Side-chain changes in a minibinder against shikimate kinase

This site on shikimate kinase from Desulfovibrionaceae poses a problem of mixed chemistry: a phenylalanine and an isoleucine lie on a largely helical surface among acidic, basic and polar side chains. A binder has to cover the nonpolar patch while leaving the nearby charges either water or a partner. Here the candidate is a 74-residue minibinder.

Target sequence: MSRVYLIGPRACGKTTVGRILAEKLKFKFYDSDSLIVERAGCEIAAYVESHGWSGFRDLESAVLNGLSGKSEAVISCGGGIVVREENLFILRRNYTVYLKTDVQVLADRLSVEPEHGQRPSLTGKPLVEEIQQVLDEREDLYSGCATYIVDGAAAVDEICNQILNSYKSFEQGDI

Starting binder: HPPSEFHRYATREDVRAAARRLQAAVERGGVDPGDVAEAARYLEQAQENIDSDPERANQAFFNLLAGLRKLEEQ

This is the structural model for those sequences.
């Protein structure tokens, strides 16, 4: 009884892959960031202003913990889900897929997103450098808690088929 | 993942290691006594359930790890 966790940085394809994968498995799809917004009653930026980043991480962990009780679920996790040890404990002990995606592909995808053009840069650095810094800090965490790693730049149907095959092996105890 | 690398539930070794972390935080000092009491309660719950109710022990262990992080950041 079974959950599939999808992890990776923003724009790695978690939401798109997750929705299709959930449809193929006949599982329910959850987006942890959407659940955070719902539980907070406000946008994430407003929550961080009121409660700090530590408060946001507390809420993120609480949402992830609540999802541990769900069966037959595909869960798209926020890019920072791997920051806290208690979250890594959950991810390592469940079927977790890292959508590993080349920095330039992530940058290209973020450049055309409507929300990207409306959000100010926090650092003033080029987008590629910001993405690379995040990956430098988090790659070992993503890789270390993942059961399976796929190329997030591959075609969505190909990614879903790879995950389905891997997931069936995991459920049978073969991996 | 070879079977030895995957542990669906917290193990007795996990709980023992967490107990040592709690003791180390207390011995270092500078920690809130209420936070220590809360972490100790989750440790006790994990210990009490580790054999009889692994899922309940896992939930307690999650909360223990969160408590340890809080103590270790003080």
């Amino acid at each position: 009884m079974s959950r599939v966790y999808l992890i990776g940085p923003r724009a790695c394809g978690k939401t798109t892959v997750g929705r299709i994968l959930a449809e193929k498995l006949k599982f329910k799809f959850y987006d942890s960031d959407s659940l955070i917004v719902e539980r907070a009653g406000c946008e994430i930026a407003a929550y961080v202003e009121s409660h700090g980043w530590s408060g946001f991480r507390d809420l993120e962990s609480a949402v992830l913990n609540g999802l541990s009780g769900k069966s037959e679920a595909v869960i798209s996790c926020g890019g920072g889900i791997v920051v806290r040890e208690e979250n890594l404990f959950i991810l390592r002990r469940n079927y977790t897929v890292y959508l590993k995606t080349d920095v330039q592909v992530l940058a290209d995808r973020l450049s055309v997103e409507p929300e990207h053009g409306q959000r100010p840069s926090l650092t003033g650095k080029p987008l590629v450098e910001e993405i690379q810094q995040v990956l430098d800090e988090r790659e070992d965490l993503y890789s270390g808690c993942a059961t399976y790693i796929v190329d997030g730049a591959a075609a969505v149907d190909e990614i879903c088929n790879q995950i389905l095959n891997s997931y069936k092996s995991f459920e049978q105890g073969d991996i | 993942h070879p079977p030895s690398e995957f542990h669906r539930y917290a193990t007795r070794e996990d709980v023992r290691a967490a107990a040592r972390r709690l003791q180390a935080a207390v011995e270092r000092g500078g920690v809130d006594p209420g936070d220590v009491a809360e972490a100790a309660r989750y440790l006790e719950q994990a210990q009490e359930n580790i054999d009889s109710d692994p899922e309940r022990a896992n939930q307690a262990f999650f909360n223990l790890l969160a408590g340890l992080r809080k103590l270790e950041e003080q």

All structures and changes in binding described here are computed, not measured at the bench.

The starting binder meets the target mainly through helix 3, which lies across target Glu86, Phe89 and Ile90. Helix 1 supplies salt bridges to target Glu85 and Arg93, and the loop before it reaches target Phe89, Arg93 and Phe170. Each trial changes the template, meaning the best binder so far, and is compared with it.

1. His7→Gln alters a loop residue that grazes target Arg93, and Phe62→Lys replaces a helix 3 ring lying against target Ser61, Asn65, Glu86 and Ile90. Applied to the starting binder, the pair is predicted to yield a far looser binder. The variant cannot be placed reliably on the target, so there are no new contacts to read. Trading a well-packed ring for a charge is the likelier cause, though the changes are not separated.

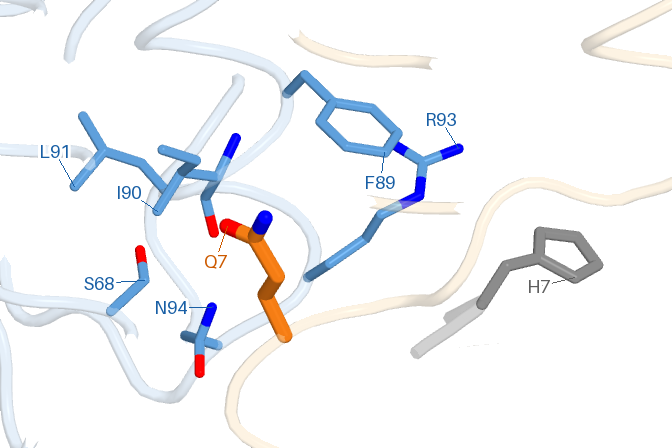
His7→Gln laid onto the earlier pose near target Arg93 and Asn94, with the old side chain gray, the new one orange and target residues blue. Throughout, dashed lines are the polar contacts of just the one model drawn; the description keeps to bonds found in a majority of the models.

2. Phe62→Lys now comes with Arg69→Trp, also on helix 3, where the arginine forms salt bridges to target Asp58 and Glu86 and rests against the like-charged target Arg84. This variant is predicted to be far less able to bind. No dependable pose emerges, plausibly because the ring's packing and the arginine's charge pairing are removed together.

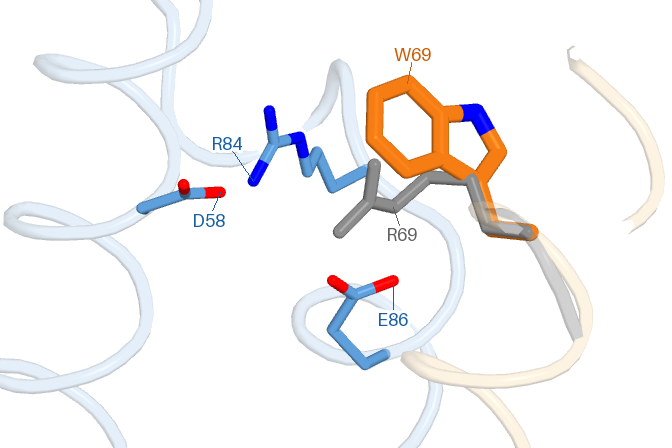
Arg69→Trp laid onto the earlier pose, with target Asp58, Arg84 and Glu86.

3. Phe62→Gly, alone, removes the side chain that spans target Ser61, Asn65, Glu86 and Ile90. With this change, the binder is expected to bind much less tightly. Its placement is again uncertain, and this time position 62 is solely responsible. Glycine offers nothing to fill the space and may also loosen the helix.

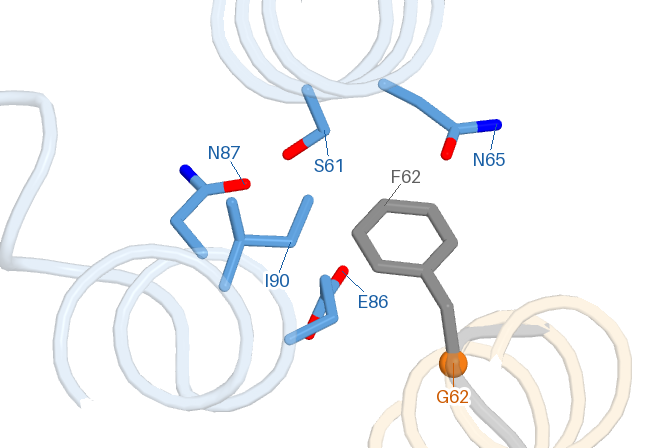
Phe62→Gly laid onto the earlier pose, with target Ser61, Asn65, Glu86 and Ile90.

4. Ala66→Val enlarges a small helix 3 residue that touches target Glu86. Under this change, predicted binding is far better, and the variant becomes the template. Valine touches the same glutamate and gains no new partner. Its extra methyl groups probably fit more snugly against the nonpolar stem of that side chain.

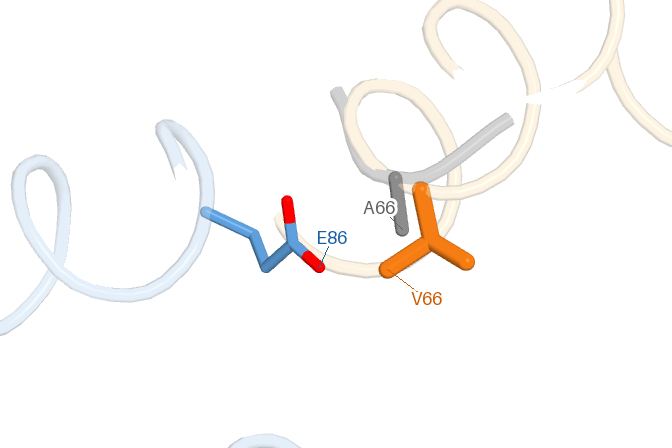
Ala66→Val beside target Glu86.

5. Phe62→Trp enlarges the ring that meets target Ser61, Asn65, Glu86 and Ile90, while Arg69→Met removes the charge paired with target Asp58 and Glu86. With both, the computed affinity falls steeply. No trustworthy pose is found. The indole may be too bulky, and methionine cannot form salt bridges, but either change could account for the loss.

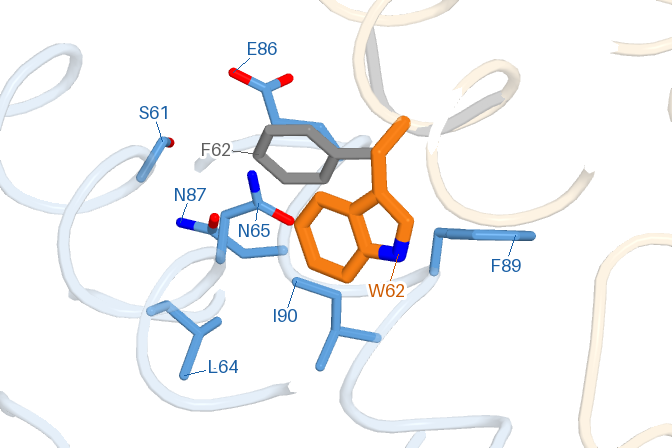
Phe62→Trp laid onto the earlier pose, with target Ser61, Asn65, Glu86 and Ile90.

6. Asn58→Arg replaces a compact, neutral helix 3 residue resting on target Phe89. Applied to the template, it yields a much looser binder in the prediction. The complex has no well-defined arrangement. A reasonable inference is that a long side chain fits poorly here, and its positive charge may also be unwelcome near target Arg93.

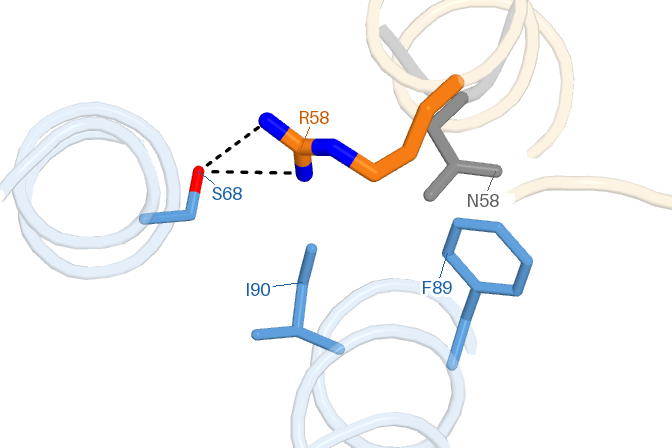
Asn58→Arg with target Ser68, Phe89 and Ile90.

7. His7→Ala trims a loop residue whose backbone hydrogen-bonds to target Arg93 in this template, and Asn58→Met replaces the amide against target Phe89. The variant is expected to be far less able to bind. The backbone bond survives, and the methionine reaches target Ile90 and Arg93 as well as Phe89. The contacts do not explain the loss, a reminder that touching more residues need not mean fitting better.

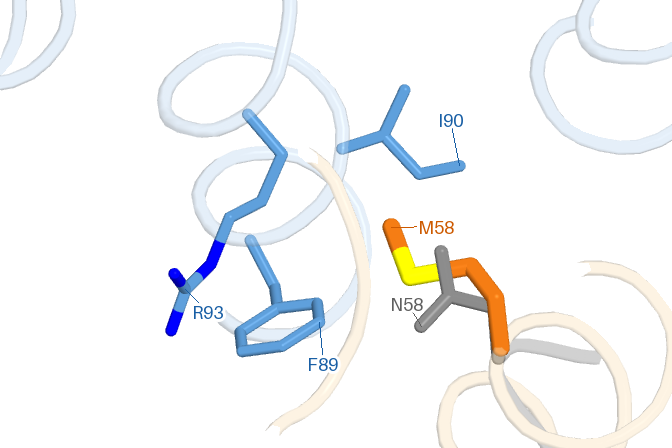
Asn58→Met with target Phe89, Ile90 and Arg93.

8. Ala10→Val enlarges a loop residue on target Phe89, and Asp14→Glu lengthens the helix 1 acid paired with target Arg93. With these changes, the binder is expected to bind more tightly, and both enter the template. Each keeps its partner. Valine may cover more of the ring, and glutamate may reach the arginine more comfortably, but neither can be credited alone.

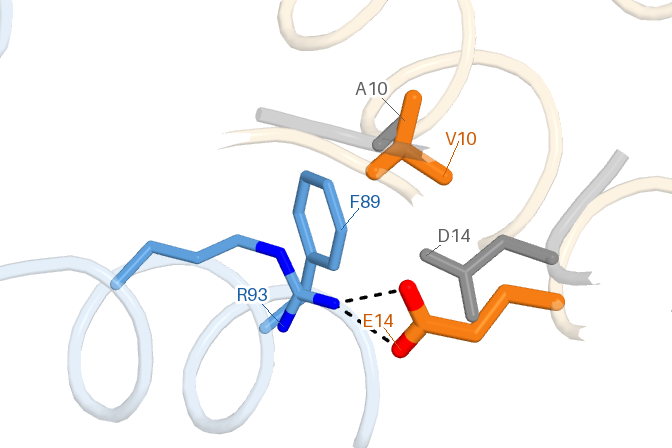
Ala10→Val and Asp14→Glu with target Phe89 and Arg93.

9. On helix 3, Phe61→Tyr adds a hydroxyl to a ring touching target Phe89, and Leu65→Ala shortens a side chain lying across target Glu85, Glu86 and Phe89. Under this pair, modelled binding is far worse. Tyrosine still meets target Phe89, but alanine retains only target Glu86. The lost leucine packing is the more visible explanation, although the hydroxyl may carry its own cost.

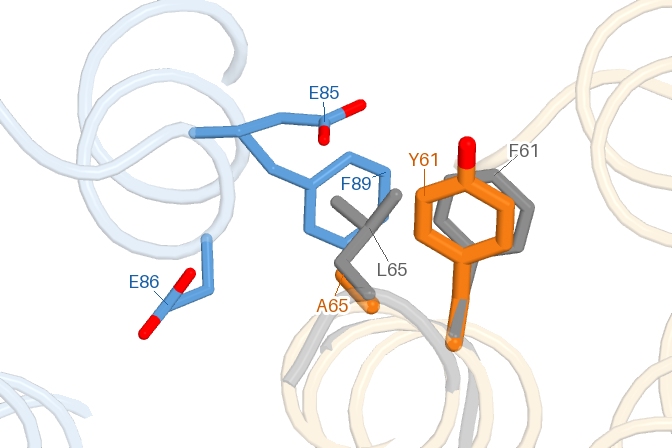
Leu65→Ala and Phe61→Tyr with target Glu85, Glu86 and Phe89.

10. Arg8→Lys changes a loop residue that brushes target Met1 and Arg93, and Phe61→Met swaps the ring on target Phe89 for a flexible nonpolar chain. With the pair, predicted affinity rises, and both are carried forward. Lysine only skims target Arg93, while methionine keeps the contact with target Phe89. Methionine may mould itself better to that ring, but the contacts do not show which change helps.

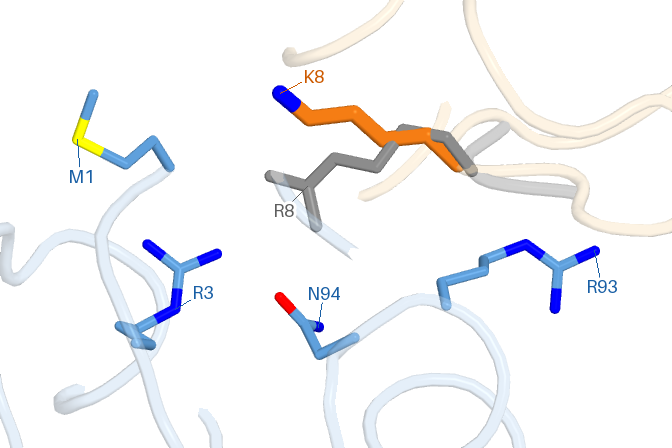
Arg8→Lys with target Met1, Arg3, Arg93 and Asn94.

11. Pro3→Ala changes a loop residue near the binder's amino terminus that has no lasting contact with the target. Applied to the template, it is predicted to yield a roughly equivalent binder, and proline stays. Alanine makes no steady contact either, which probably explains the indifference.

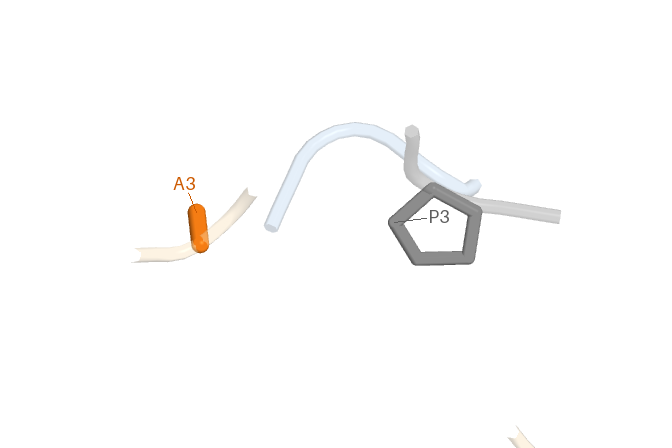
Pro3→Ala, with the old binder laid onto the new pose and no target residue near enough to draw.

12. Tyr9→Glu replaces a loop residue at the fringe of target Arg93, and Phe62→Met replaces the ring against target Ser61, Asn65, Glu86 and Ile90. The variant is predicted to be much less able to bind. Glutamate remains marginal and forms no salt bridge, while methionine loses target Ser61 and picks up target Phe89. The shift suggests that a flexible chain does not reproduce the flat ring's fit, though the glutamate may share the blame.

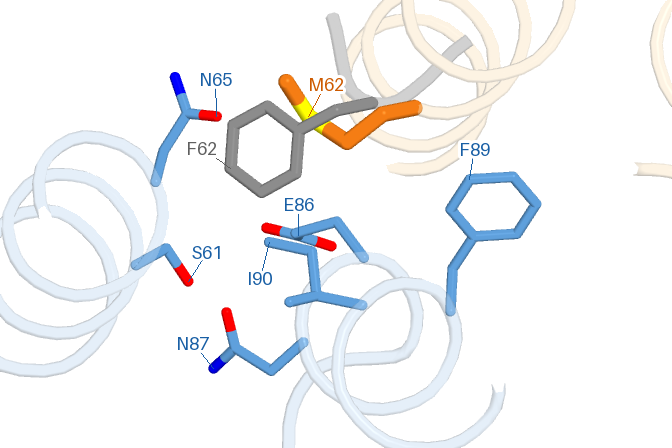
Phe62→Met with target Ser61, Asn65, Glu86, Phe89 and Ile90.

13. Tyr9→Trp and Phe62→Tyr keep both positions aromatic, the first grazing target Arg93 and the second seated among target Ser61, Asn65, Glu86 and Ile90. With these changes, the binder is expected to bind less tightly. Tryptophan stays peripheral, and the new tyrosine hydrogen-bonds to the backbone of target Ser61 while keeping the ring's other contacts. The similar ring may explain why the loss is milder than in the previous trial. The new bond may not repay the cost of taking the hydroxyl out of water, but an effect of the tryptophan cannot be excluded.

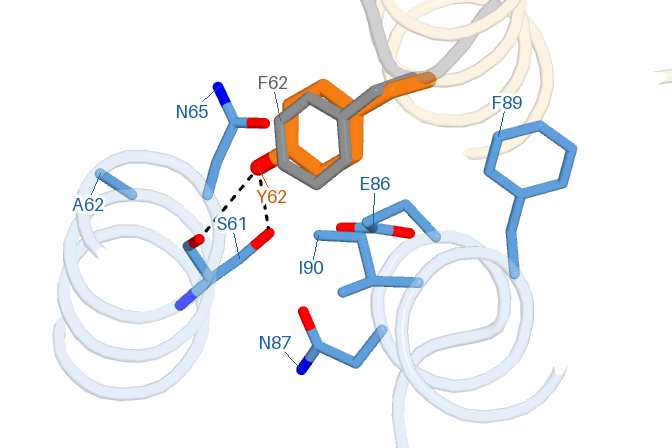
Phe62→Tyr with target Ser61, Asn65, Glu86 and Ile90.

14. Asn58→Gln lengthens the amide on target Phe89, and Arg69→Met replaces the arginine that, in this template, pairs with target Glu86 and lies against target Arg84. Under these changes, computed binding is far worse. Glutamine still touches target Phe89 and methionine target Arg84, but the salt bridge is gone, and binder Leu65 loses contact with target Glu85. Any relief from having two arginines close together seems outweighed by the lost charge pair, the longer amide, or both.

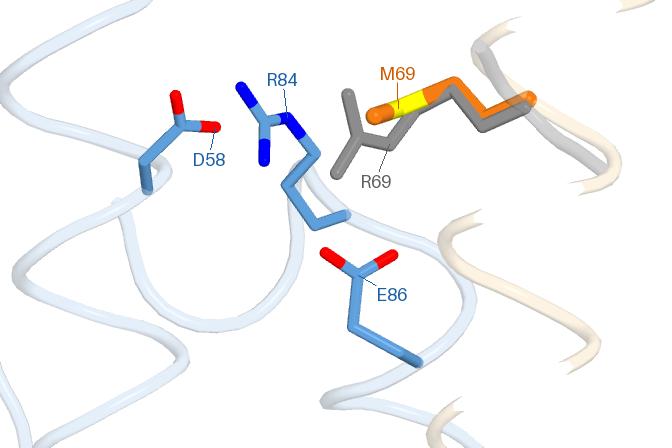
Arg69→Met with target Asp58, Arg84 and Glu86.

15. Lys8→Leu changes the loop residue skimming target Arg93, and Leu65→Lys puts a charge where leucine covers target Glu85, Glu86 and Phe89. With the pair, predicted affinity falls sharply. The binder has no reliable placement. Although the glutamates might seem to invite a lysine, the position probably needs a nonpolar side chain against target Phe89. The loop change is not tested separately.

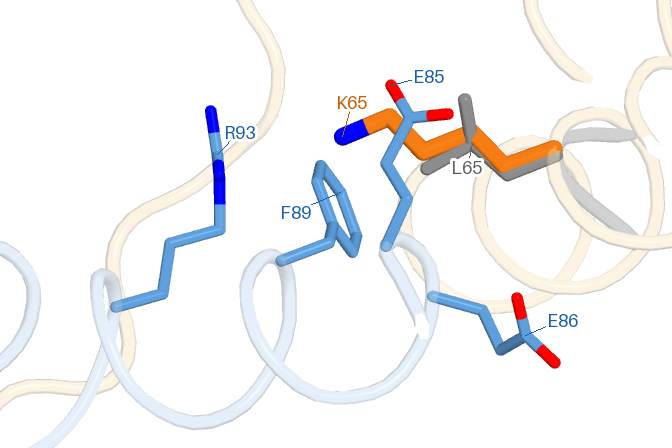
Leu65→Lys laid onto the earlier pose, with target Glu85, Glu86, Phe89 and Arg93.

16. Asp51→Glu lengthens an acid on helix 2 that makes no persistent contact with the target. Applied to the template, it yields about the same predicted binding, and aspartate is retained. Glutamate keeps the charge and likewise finds no partner on the target, so there is presumably little for the interface to register.

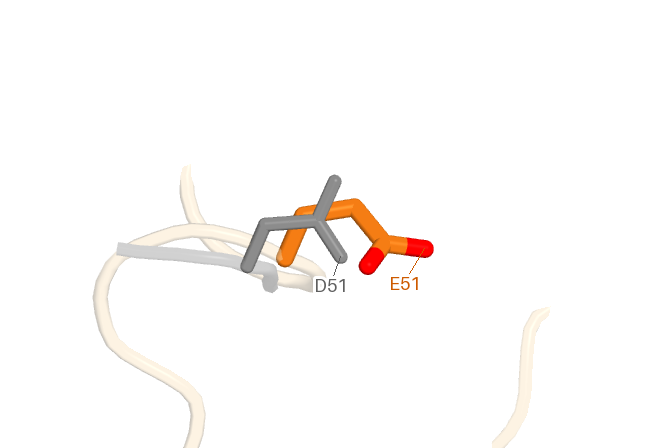
Asp51→Glu, with no target residue close enough to show.

17. Asn58→Trp puts a large ring in place of the amide on target Phe89, and Leu65→Lys replaces the leucine across target Glu85, Glu86 and Phe89. This variant is predicted to be far less able to bind, and the template stands. No credible pose is available to inspect. Both changes disturb residues that meet target Phe89, so excess bulk, misplaced charge or both may be responsible.

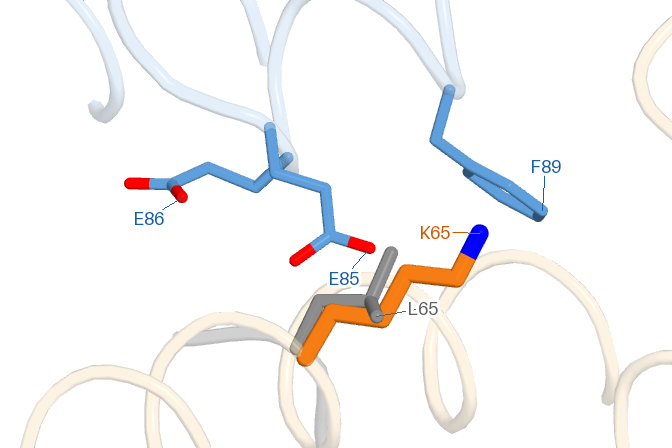
Leu65→Lys laid onto the earlier pose, with target Glu85, Glu86 and Phe89.

The best design overall is the template from trial 10, carrying Arg8→Lys, Ala10→Val, Asp14→Glu, Phe61→Met and Ala66→Val. It is predicted to bind far better than the starting binder, and its interface is modelled with confidence.

Final binder: HPPSEFHKYVTREEVRAAARRLQAAVERGGVDPGDVAEAARYLEQAQENIDSDPERANQAMFNLLVGLRKLEEQ

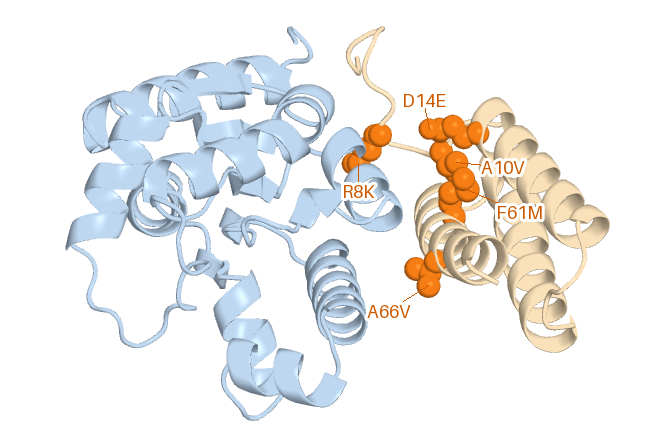
The whole final complex, with the target pale blue, the binder pale orange and side chains that differ from the start as orange spheres.

The predictions favor a binder that fits closely over target Phe89, Ile90 and the stem of Glu86. On binder helix 3, that means phenylalanine at 62, leucine at 65, valine at 66 and a compact asparagine at 58. Of the gains, only that from binder Val66 is isolated. Binder Val10 and Met61 complete the nonpolar cover of target Phe89, each having arrived alongside another change.

Around this patch, the favored design pairs binder Glu14 with target Arg93 and binder Arg69 with target Glu86. Binder Arg21 pairs with target Glu85, binder Gln59 hydrogen-bonds to target Asn65, and binder Phe6 rests on target Arg93, Asn94 and Phe170, though none of these three is varied. The changes at binder positions 3 and 51, off the interface, make little difference.

The predictions argue against longer side chains at binder position 58, replacing the phenylalanine at 62, shrinking or charging 65, and removing the positive charge at 69, with the last two warnings resting on paired changes only. They favor modest adjustments of size and shape that preserve the existing packing and salt bridges.